# Designing a nanobody against a bacterial ABM domain-containing protein

The target is an ABM domain-containing protein from bacteria: MAVCTIFDMPGVSQAQYEAVCRDLNHGKLLTSLSDWPGGGILSHTSGPTPTGWRVIDVWESEEDFRRFGEMLGPLMQKHGFPNIQPQVFPVHNLVNRGVGQTR

The starting nanobody, numbered sequentially rather than by an antibody scheme: DVQLQESGGGLVQAGGSLRLSCAASGSEAEFHSSGWWRQAPGKEREFVARIRRDGSTKLADSVKGRFTISIDSAENTLALQMNRLKPEDTAVYYCFAFDYGFYWGQGTQVTVSS

Modelled complex:
Amino acid sequence: MAVCTIFDMPGVSQAQYEAVCRDLNHGKLLTSLSDWPGGGILSHTSGPTPTGWRVIDVWESEEDFRRFGEMLGPLMQKHGFPNIQPQVFPVHNLVNRGVGQTR
Amino acid sequence: DVQLQESGGGLVQAGGSLRLSCAASGSEAEFHSSGWWRQAPGKEREFVARIRRDGSTKLADSVKGRFTISIDSAENTLALQMNRLKPEDTAVYYCFAFDYGFYWGQGTQVTVSS
């Protein structure tokens, strides 16, 4: 069952987010879904909020998210993230624009 | 609310042993996985060992055969048995745990003298 995960991270900067991305992808930012180690990610959205940074992901399964979390957690600690409890809920409907669309 | 607290660090001579423990408070569920990272001064953080809910383990090549990771689910504690310690094992050791959330402790210093 697909799940949505929300990380709302007060005090986290774009630089901290990108540092984690580079550790996940051999020094490169994450710019394609195939860049995520372990697979299973369906959608990734990240951006600044008034208080910090927010990431919203959709995963094919809770297991895919948990497997990724094993890799992610130590990297968040390495780069000074606070301890974060994500919101996790089942996906009822996911609608995205088709492949190859660029704006 | 989950809090992790490491203990068991200290000063030991090369060839000696230490046992690190990590206690979780506020946790009422089993973690998907938990383990240890370490960081020496001026170096990047290095994976040491982890154990999953199903009992499977992974250890870094640098510690295989010397370190053992285990969990006492009745006491909700994670342990790292460190044998045949070397000066290169000197670092701050951090426990971590994951189950949806990402948790880590404040670290415990391990110093191995030659």
């Amino acid at each position: 069952m697909a799940v949505c995960t929300i990380f709302d991270m007060p005090g986290v900067s774009q630089a901290q987010y990108e540092a984690v991305c580079r550790d996940l992808n051999h020094g490169k930012l994450l710019t394609s879904l195939s860049d995520w180690p372990g697979g299973g990610i369906l959608s990734h959205t990240s951006g600044p909020t008034p208080t910090g940074w927010r990431v919203i992901d959709v995963w094919e399964s809770e297991e895919d998210f948990r497997r990724f979390g094993e890799m992610l957690g130590p990297l968040m600690q390495k780069h000074g993230f606070p301890n974060i409890q994500p919101q996790v809920f089942p996906v009822h409907n996911l609608v995205n624009r088709g492949v190859g669309q660029t704006r | 609310d989950v809090q992790l607290q490491e203990s068991g660090g200290g000063l030991v001579q090369a060839g000696g042993s230490l046992r690190l423990s990590c206690a979780a408070s506020g946790s009422e569920a089993e973690f998907h996985s938990s383990g240890w990272w370490r960081q020496a001064p001026g170096k990047e953080r290095e994976f040491v060992a982890r154990i999953r809910r199903d009992g499977s383990t992974k250890l870094a090549d640098s510690v295989k055969g010397r370190f053992t990771i285990s969990i006492d689910s009745a006491e909700n504690t994670l342990a790292l048995q460190m044998n045949r310690l070397k000066p290169e094992d000197t670092a701050v050791y951090y426990c971590f745990a994951f189950d949806y959330g990402f948790y880590w402790g404040q670290g415990t210093q391990v110093t191995v003298s030659s």

Every structure and binding effect here is inferred by computation, not observed in an experiment.

## The target's helix and nearby strand

Is the binder mutation H32D predicted to increase binding, decrease it, or leave it unchanged?

Result: Essentially unchanged. The binder's H32 rests against target R66. Aspartate keeps that contact and adds salt bridges to target R66 and R67, but it also sits near the negative target E70, which may cancel the benefit. The starting design remains the running best.

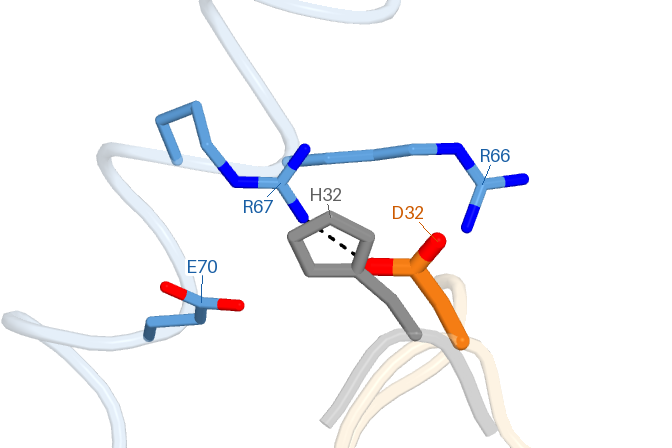
H32D beside target R66, R67 and E70, with the old side chain gray, the new one orange and target residues blue. Dashes in these pictures mark polar contacts in a single prediction; some don't hold up in repeat predictions, and the text doesn't count them.

Would you call Y100N, in the binder's CDR3 loop, a gain or a loss?

Result: Seemingly a gain in predicted binding. Tyrosine hydrogen-bonds to target E62 and touches target V88, while asparagine keeps only the V88 contact. Binder F98 also trades target G73 for F65 and R66, but it does so with H32D too, so the contacts leave the gain unexplained. Y100N joins the running best.

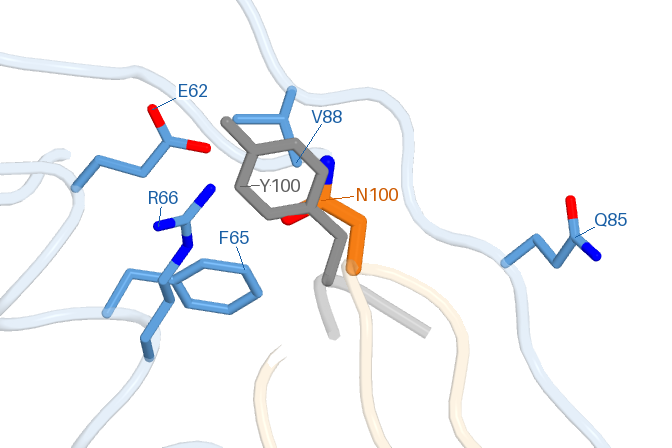
Y100N with target E62, F65, R66 and V88.

Quick check on H32R with F98T: gain, loss, or wash?

Result: A large predicted loss, with no reliable bound structure. Arginine brings positive charge to a position beside target R66, and threonine removes a ring lying against target F65, R66 and G69. Either could be responsible.

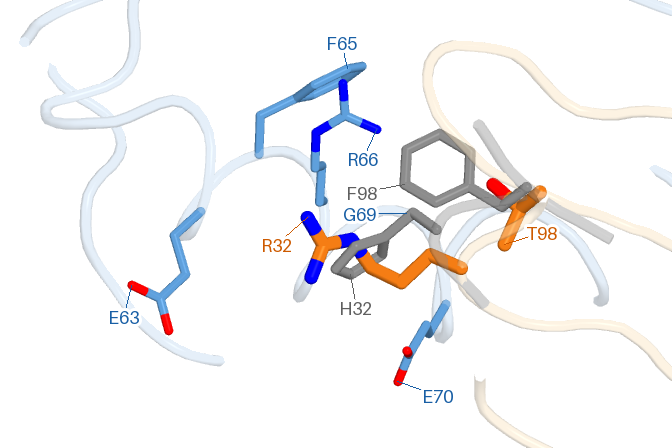
H32R and F98T near target F65, R66, G69 and E70.

Does H32F with G101Y improve binding, or is it a liability?

Result: It greatly improves predicted binding. Binder F32 lies against both target R66 and R67, and aromatic rings suit arginine's flat end. Binder G101 only grazes the target's N83–P86 loop, whereas tyrosine covers N83, I84 and Q85 and hydrogen-bonds to N83. Binder R53 also gains a salt bridge to target E63. The credit cannot be divided, and both mutations enter the running best.

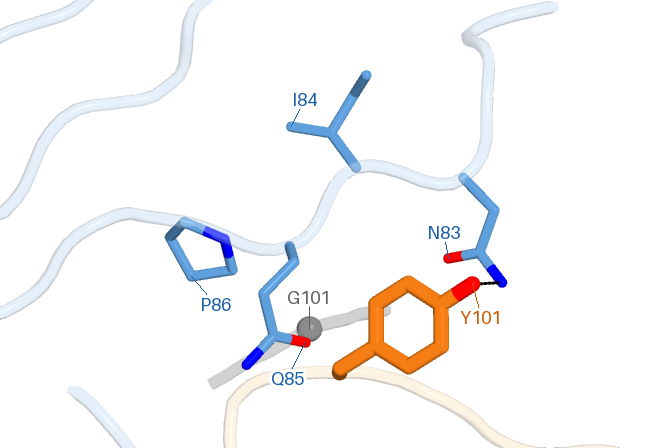
G101Y against target N83, I84, Q85 and P86.

## CDR3 and the target's N83–P86 loop

Do R50K and Y101T together raise binding, lower it, or leave it alone?

Result: They lower it in the prediction. Lysine in the binder's CDR2 preserves the salt bridge to target E70. Threonine hydrogen-bonds to target N83 and the I84 backbone, but of tyrosine's packing it retains only target Q85. Lost surface may matter, as may the vanished bridge from binder R53 to target E63.

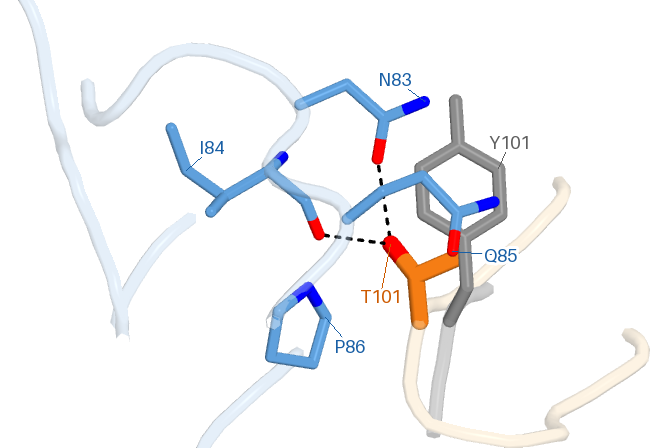
Y101T beside target N83, I84, Q85 and P86.

Is N100V with Y103E likely to be a gain or a loss?

Result: Apparently a large loss in modelled binding. In the running best, binder N100 now hydrogen-bonds to target E62. Valine still touches target F65 and P86 but cannot make that bond. Glutamate gives up binder Y103's faint contact with target Q85, and binder Y101 loses its hydrogen bond to target N83. Neither mutation can be blamed alone.

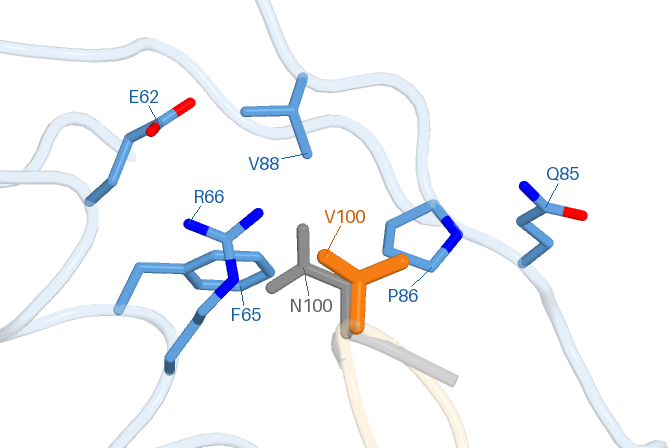
N100V among target E62, F65, R66 and P86.

And Y103L by itself: gain, loss, or wash?

Result: A predicted loss. Tyrosine only brushes target Q85, and leucine makes no lasting contact. Yet binder Y101 loses its bond to target N83, and binder R53 its bridge to target E63. The tyrosine may help by holding CDR3 in shape.

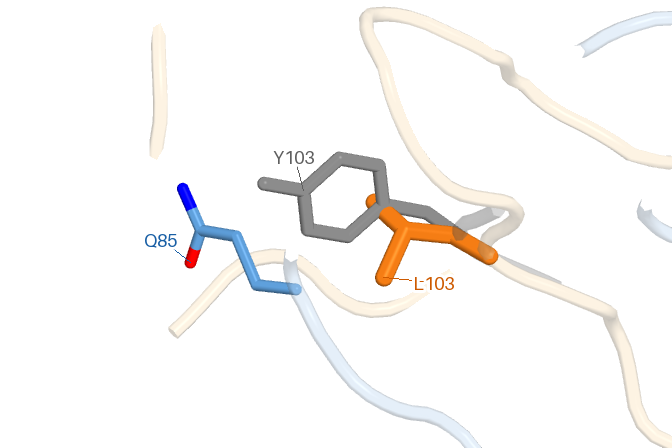
Y103L near target Q85.

Does R50N with N100R help binding, or hurt it?

Result: It is expected to hurt. At binder position 50, the salt bridge to target E70 becomes a neutral hydrogen bond. Binder R100 forms a salt bridge with target E62 but comes close to the positive target R66. Weaker attraction at one site and repulsion at the other could both contribute.

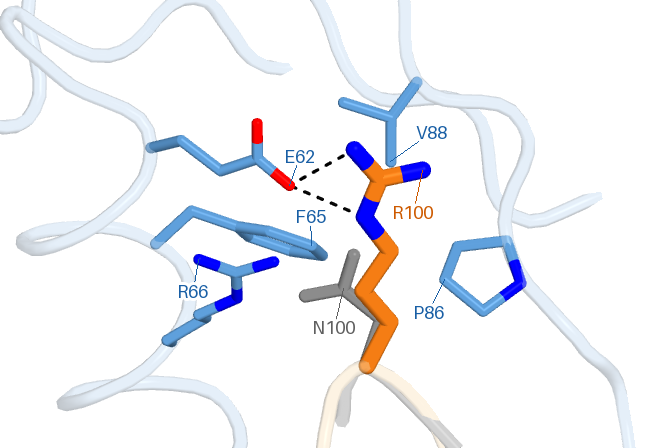
N100R with target E62, R66 and V88.

## Around the target's R66 and E70

How would you classify binding with S33Y and F98R: increased, decreased, or unchanged?

Result: Sharply decreased in the model, which finds no convincing way to seat the binder. The small binder S33 hydrogen-bonds to target E70, and tyrosine may not fit there. Arginine replaces a ring resting on target R66, G69 and E70, and could be repelled by R66. Both explanations are tentative.

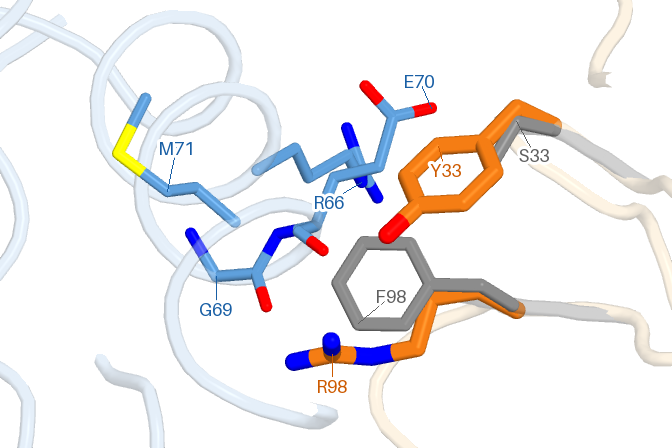
S33Y and F98R laid onto the earlier design's pose, near target R66, G69, E70 and M71.

In your view, is F32L with Y101V a gain or a loss?

Result: Seemingly a large predicted loss, and the binding arrangement becomes uncertain. The binder gives up one ring against target R66 and R67 and another against target N83, I84 and Q85. Smaller aliphatic side chains seem a poor substitute at one or both positions.

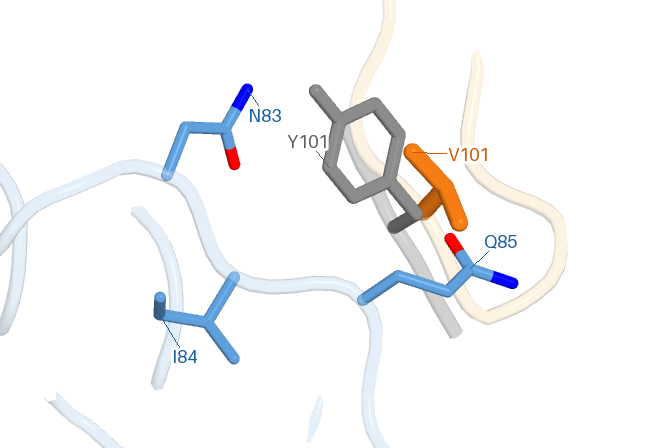
Y101V laid onto the earlier design's pose, beside target N83, I84 and Q85.

What about F98N: gain, loss, or wash?

Result: A wash in predicted binding. The ring's contacts with target R66, G69 and E70 give way to a hydrogen bond with the R66 backbone. Binder F32 picks up target E70 and binder E44 bridges to target K78, while binder R53 loses target E63. These exchanges appear to balance, and the running best keeps F98.

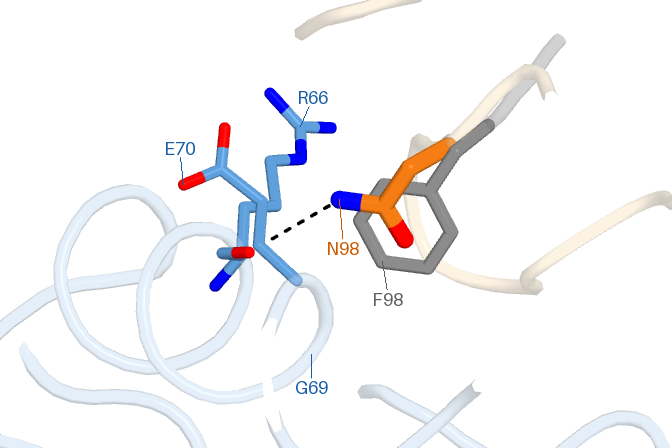
F98N with target R66, G69 and E70.

## CDR3 and its neighboring loops

Is N100Q with Y103F an improvement or a liability?

Result: A liability, by prediction. The longer glutamine touches target P86 and V88 but loses asparagine's contact with target F65 and hydrogen bond to target E62. Phenylalanine makes no stable target contact. As with the other replacements of binder Y103, binder Y101 loses its bond to target N83, so a ring alone may not be enough at 103.

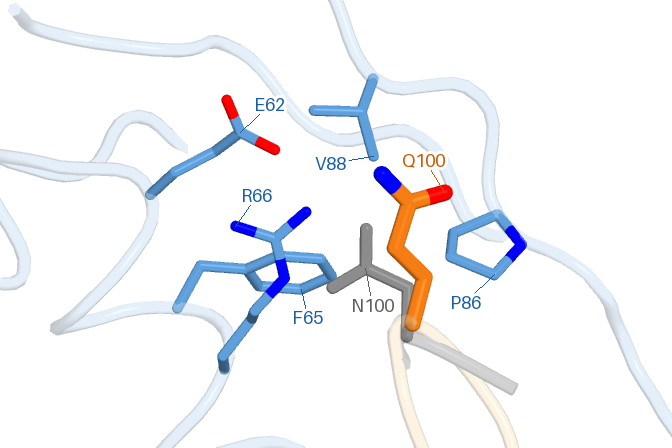
N100Q near target E62, F65, P86 and V88.

With A29S and F98N together, does binding go up, go down, or stay put?

Result: Predicted binding goes up. Binder N98 again swaps ring packing for a hydrogen bond to the backbone of target R66, and binder E44 again bridges to target K78. Since F98N alone is neutral, A29S seems to tip the balance, at least in this pairing. Neither alanine nor serine at this CDR1 position holds a target contact, so the reason is unclear. The running best takes both mutations.

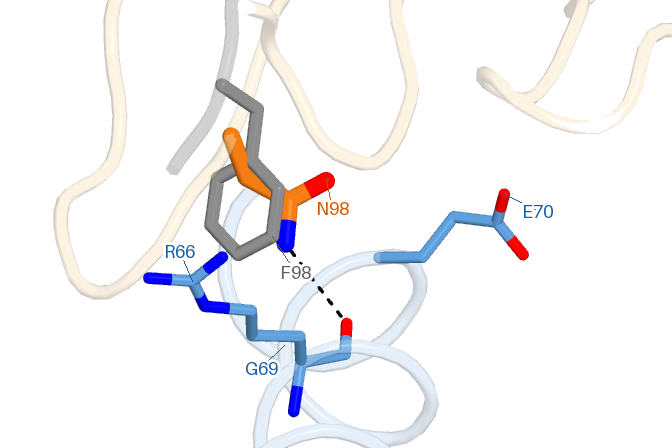
F98N, in the design that includes A29S, beside target R66, G69 and E70.

Would you expect a gain or a loss from R53D in the binder's CDR2?

Result: Apparently a loss in computed binding. Binder R53 sits near the like-charged target R66, but aspartate makes no steady contact in its place, and binder R45 loses target Q77. The contacts do not explain this well, though arginine's earlier bridge to target E63 suggests its surroundings are not simply repulsive.

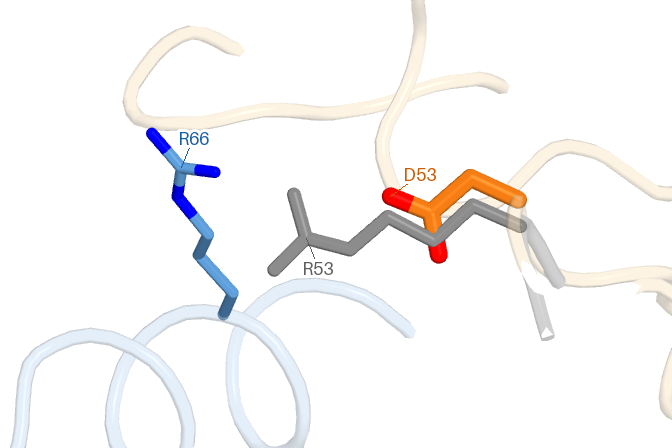
R53D near target R66.

Quick check on E28D paired with R53D: gain, loss, or wash?

Result: A predicted loss. Binder position 28 has no lasting target contact as either glutamate or aspartate, and binder D53 again finds no partner after leaving target R66. Shortening the CDR1 side chain does not rescue R53D.

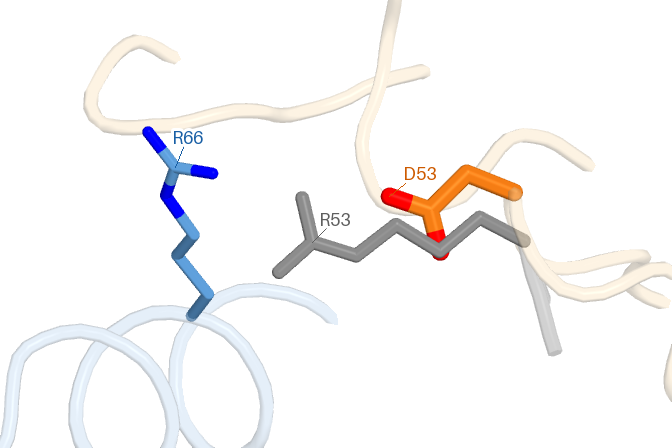
R53D, in the design that includes E28D, near target R66.

Does Y101T with F102K improve binding, or work against it?

Result: It works strongly against predicted binding, leaving no dependable model of the complex. Threonine removes a ring that now lies on target Q85 and P86. Lysine puts a charge where binder F102 nestles among target F7, G69, L72, G73 and M76. The earlier design with Y101T fares less badly, which casts suspicion on F102K without isolating it.

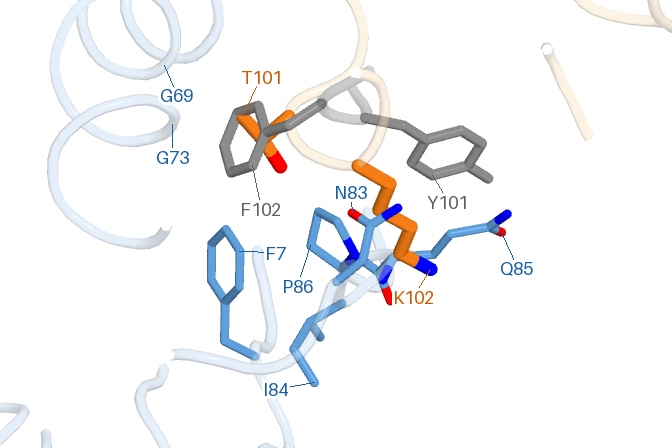
Y101T and F102K laid onto the earlier design's pose, with target F7, G69, G73, Q85 and P86.

## What this target wants from a binder

The best design overall carries A29S, H32F, F98N, Y100N and G101Y, and is predicted to bind far better than the start, with a confidently modelled interface.

Its sequence is: DVQLQESGGGLVQAGGSLRLSCAASGSESEFFSSGWWRQAPGKEREFVARIRRDGSTKLADSVKGRFTISIDSAENTLALQMNRLKPEDTAVYYCFANDNYFYWGQGTQVTVSS

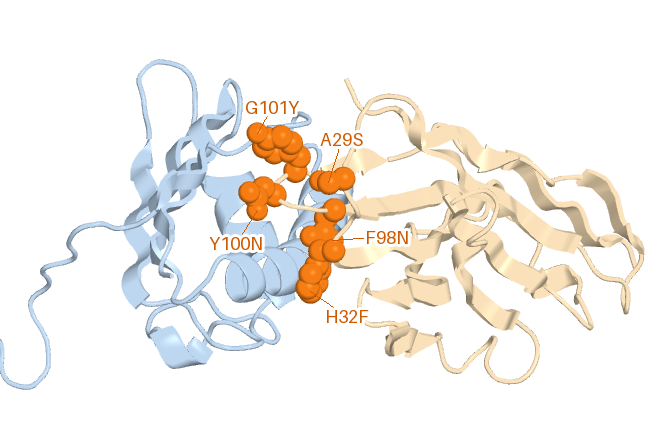
The final complex, with the target pale blue, the binder pale orange and side chains that differ from the start as orange spheres.

The predictions favor aromatic rings at three binder positions: F32 against target R66 and R67, Y101 along target Q85 and P86, and F102 in the hydrophobic patch around target F7, L72 and M76. Binder F96, W37 and W104 add packing around target P74, though none is tested by mutation.

The modelled polar contacts center on target E70, which takes a hydrogen bond from binder S33 and salt bridges from binder R50 and R52. Compact asparagines suit binder position 100, bonding to target E62 and R66, and position 98, bonding to the R66 backbone when paired with binder S29.

The predictions also favor keeping binder Y103 and R53, although their contacts look unpromising. They caution against shrinking the rings at binder positions 32 and 101, adding arginine near target R66, or putting bulk at binder 33 or charge at binder 102, although each of those warnings rests on paired mutations.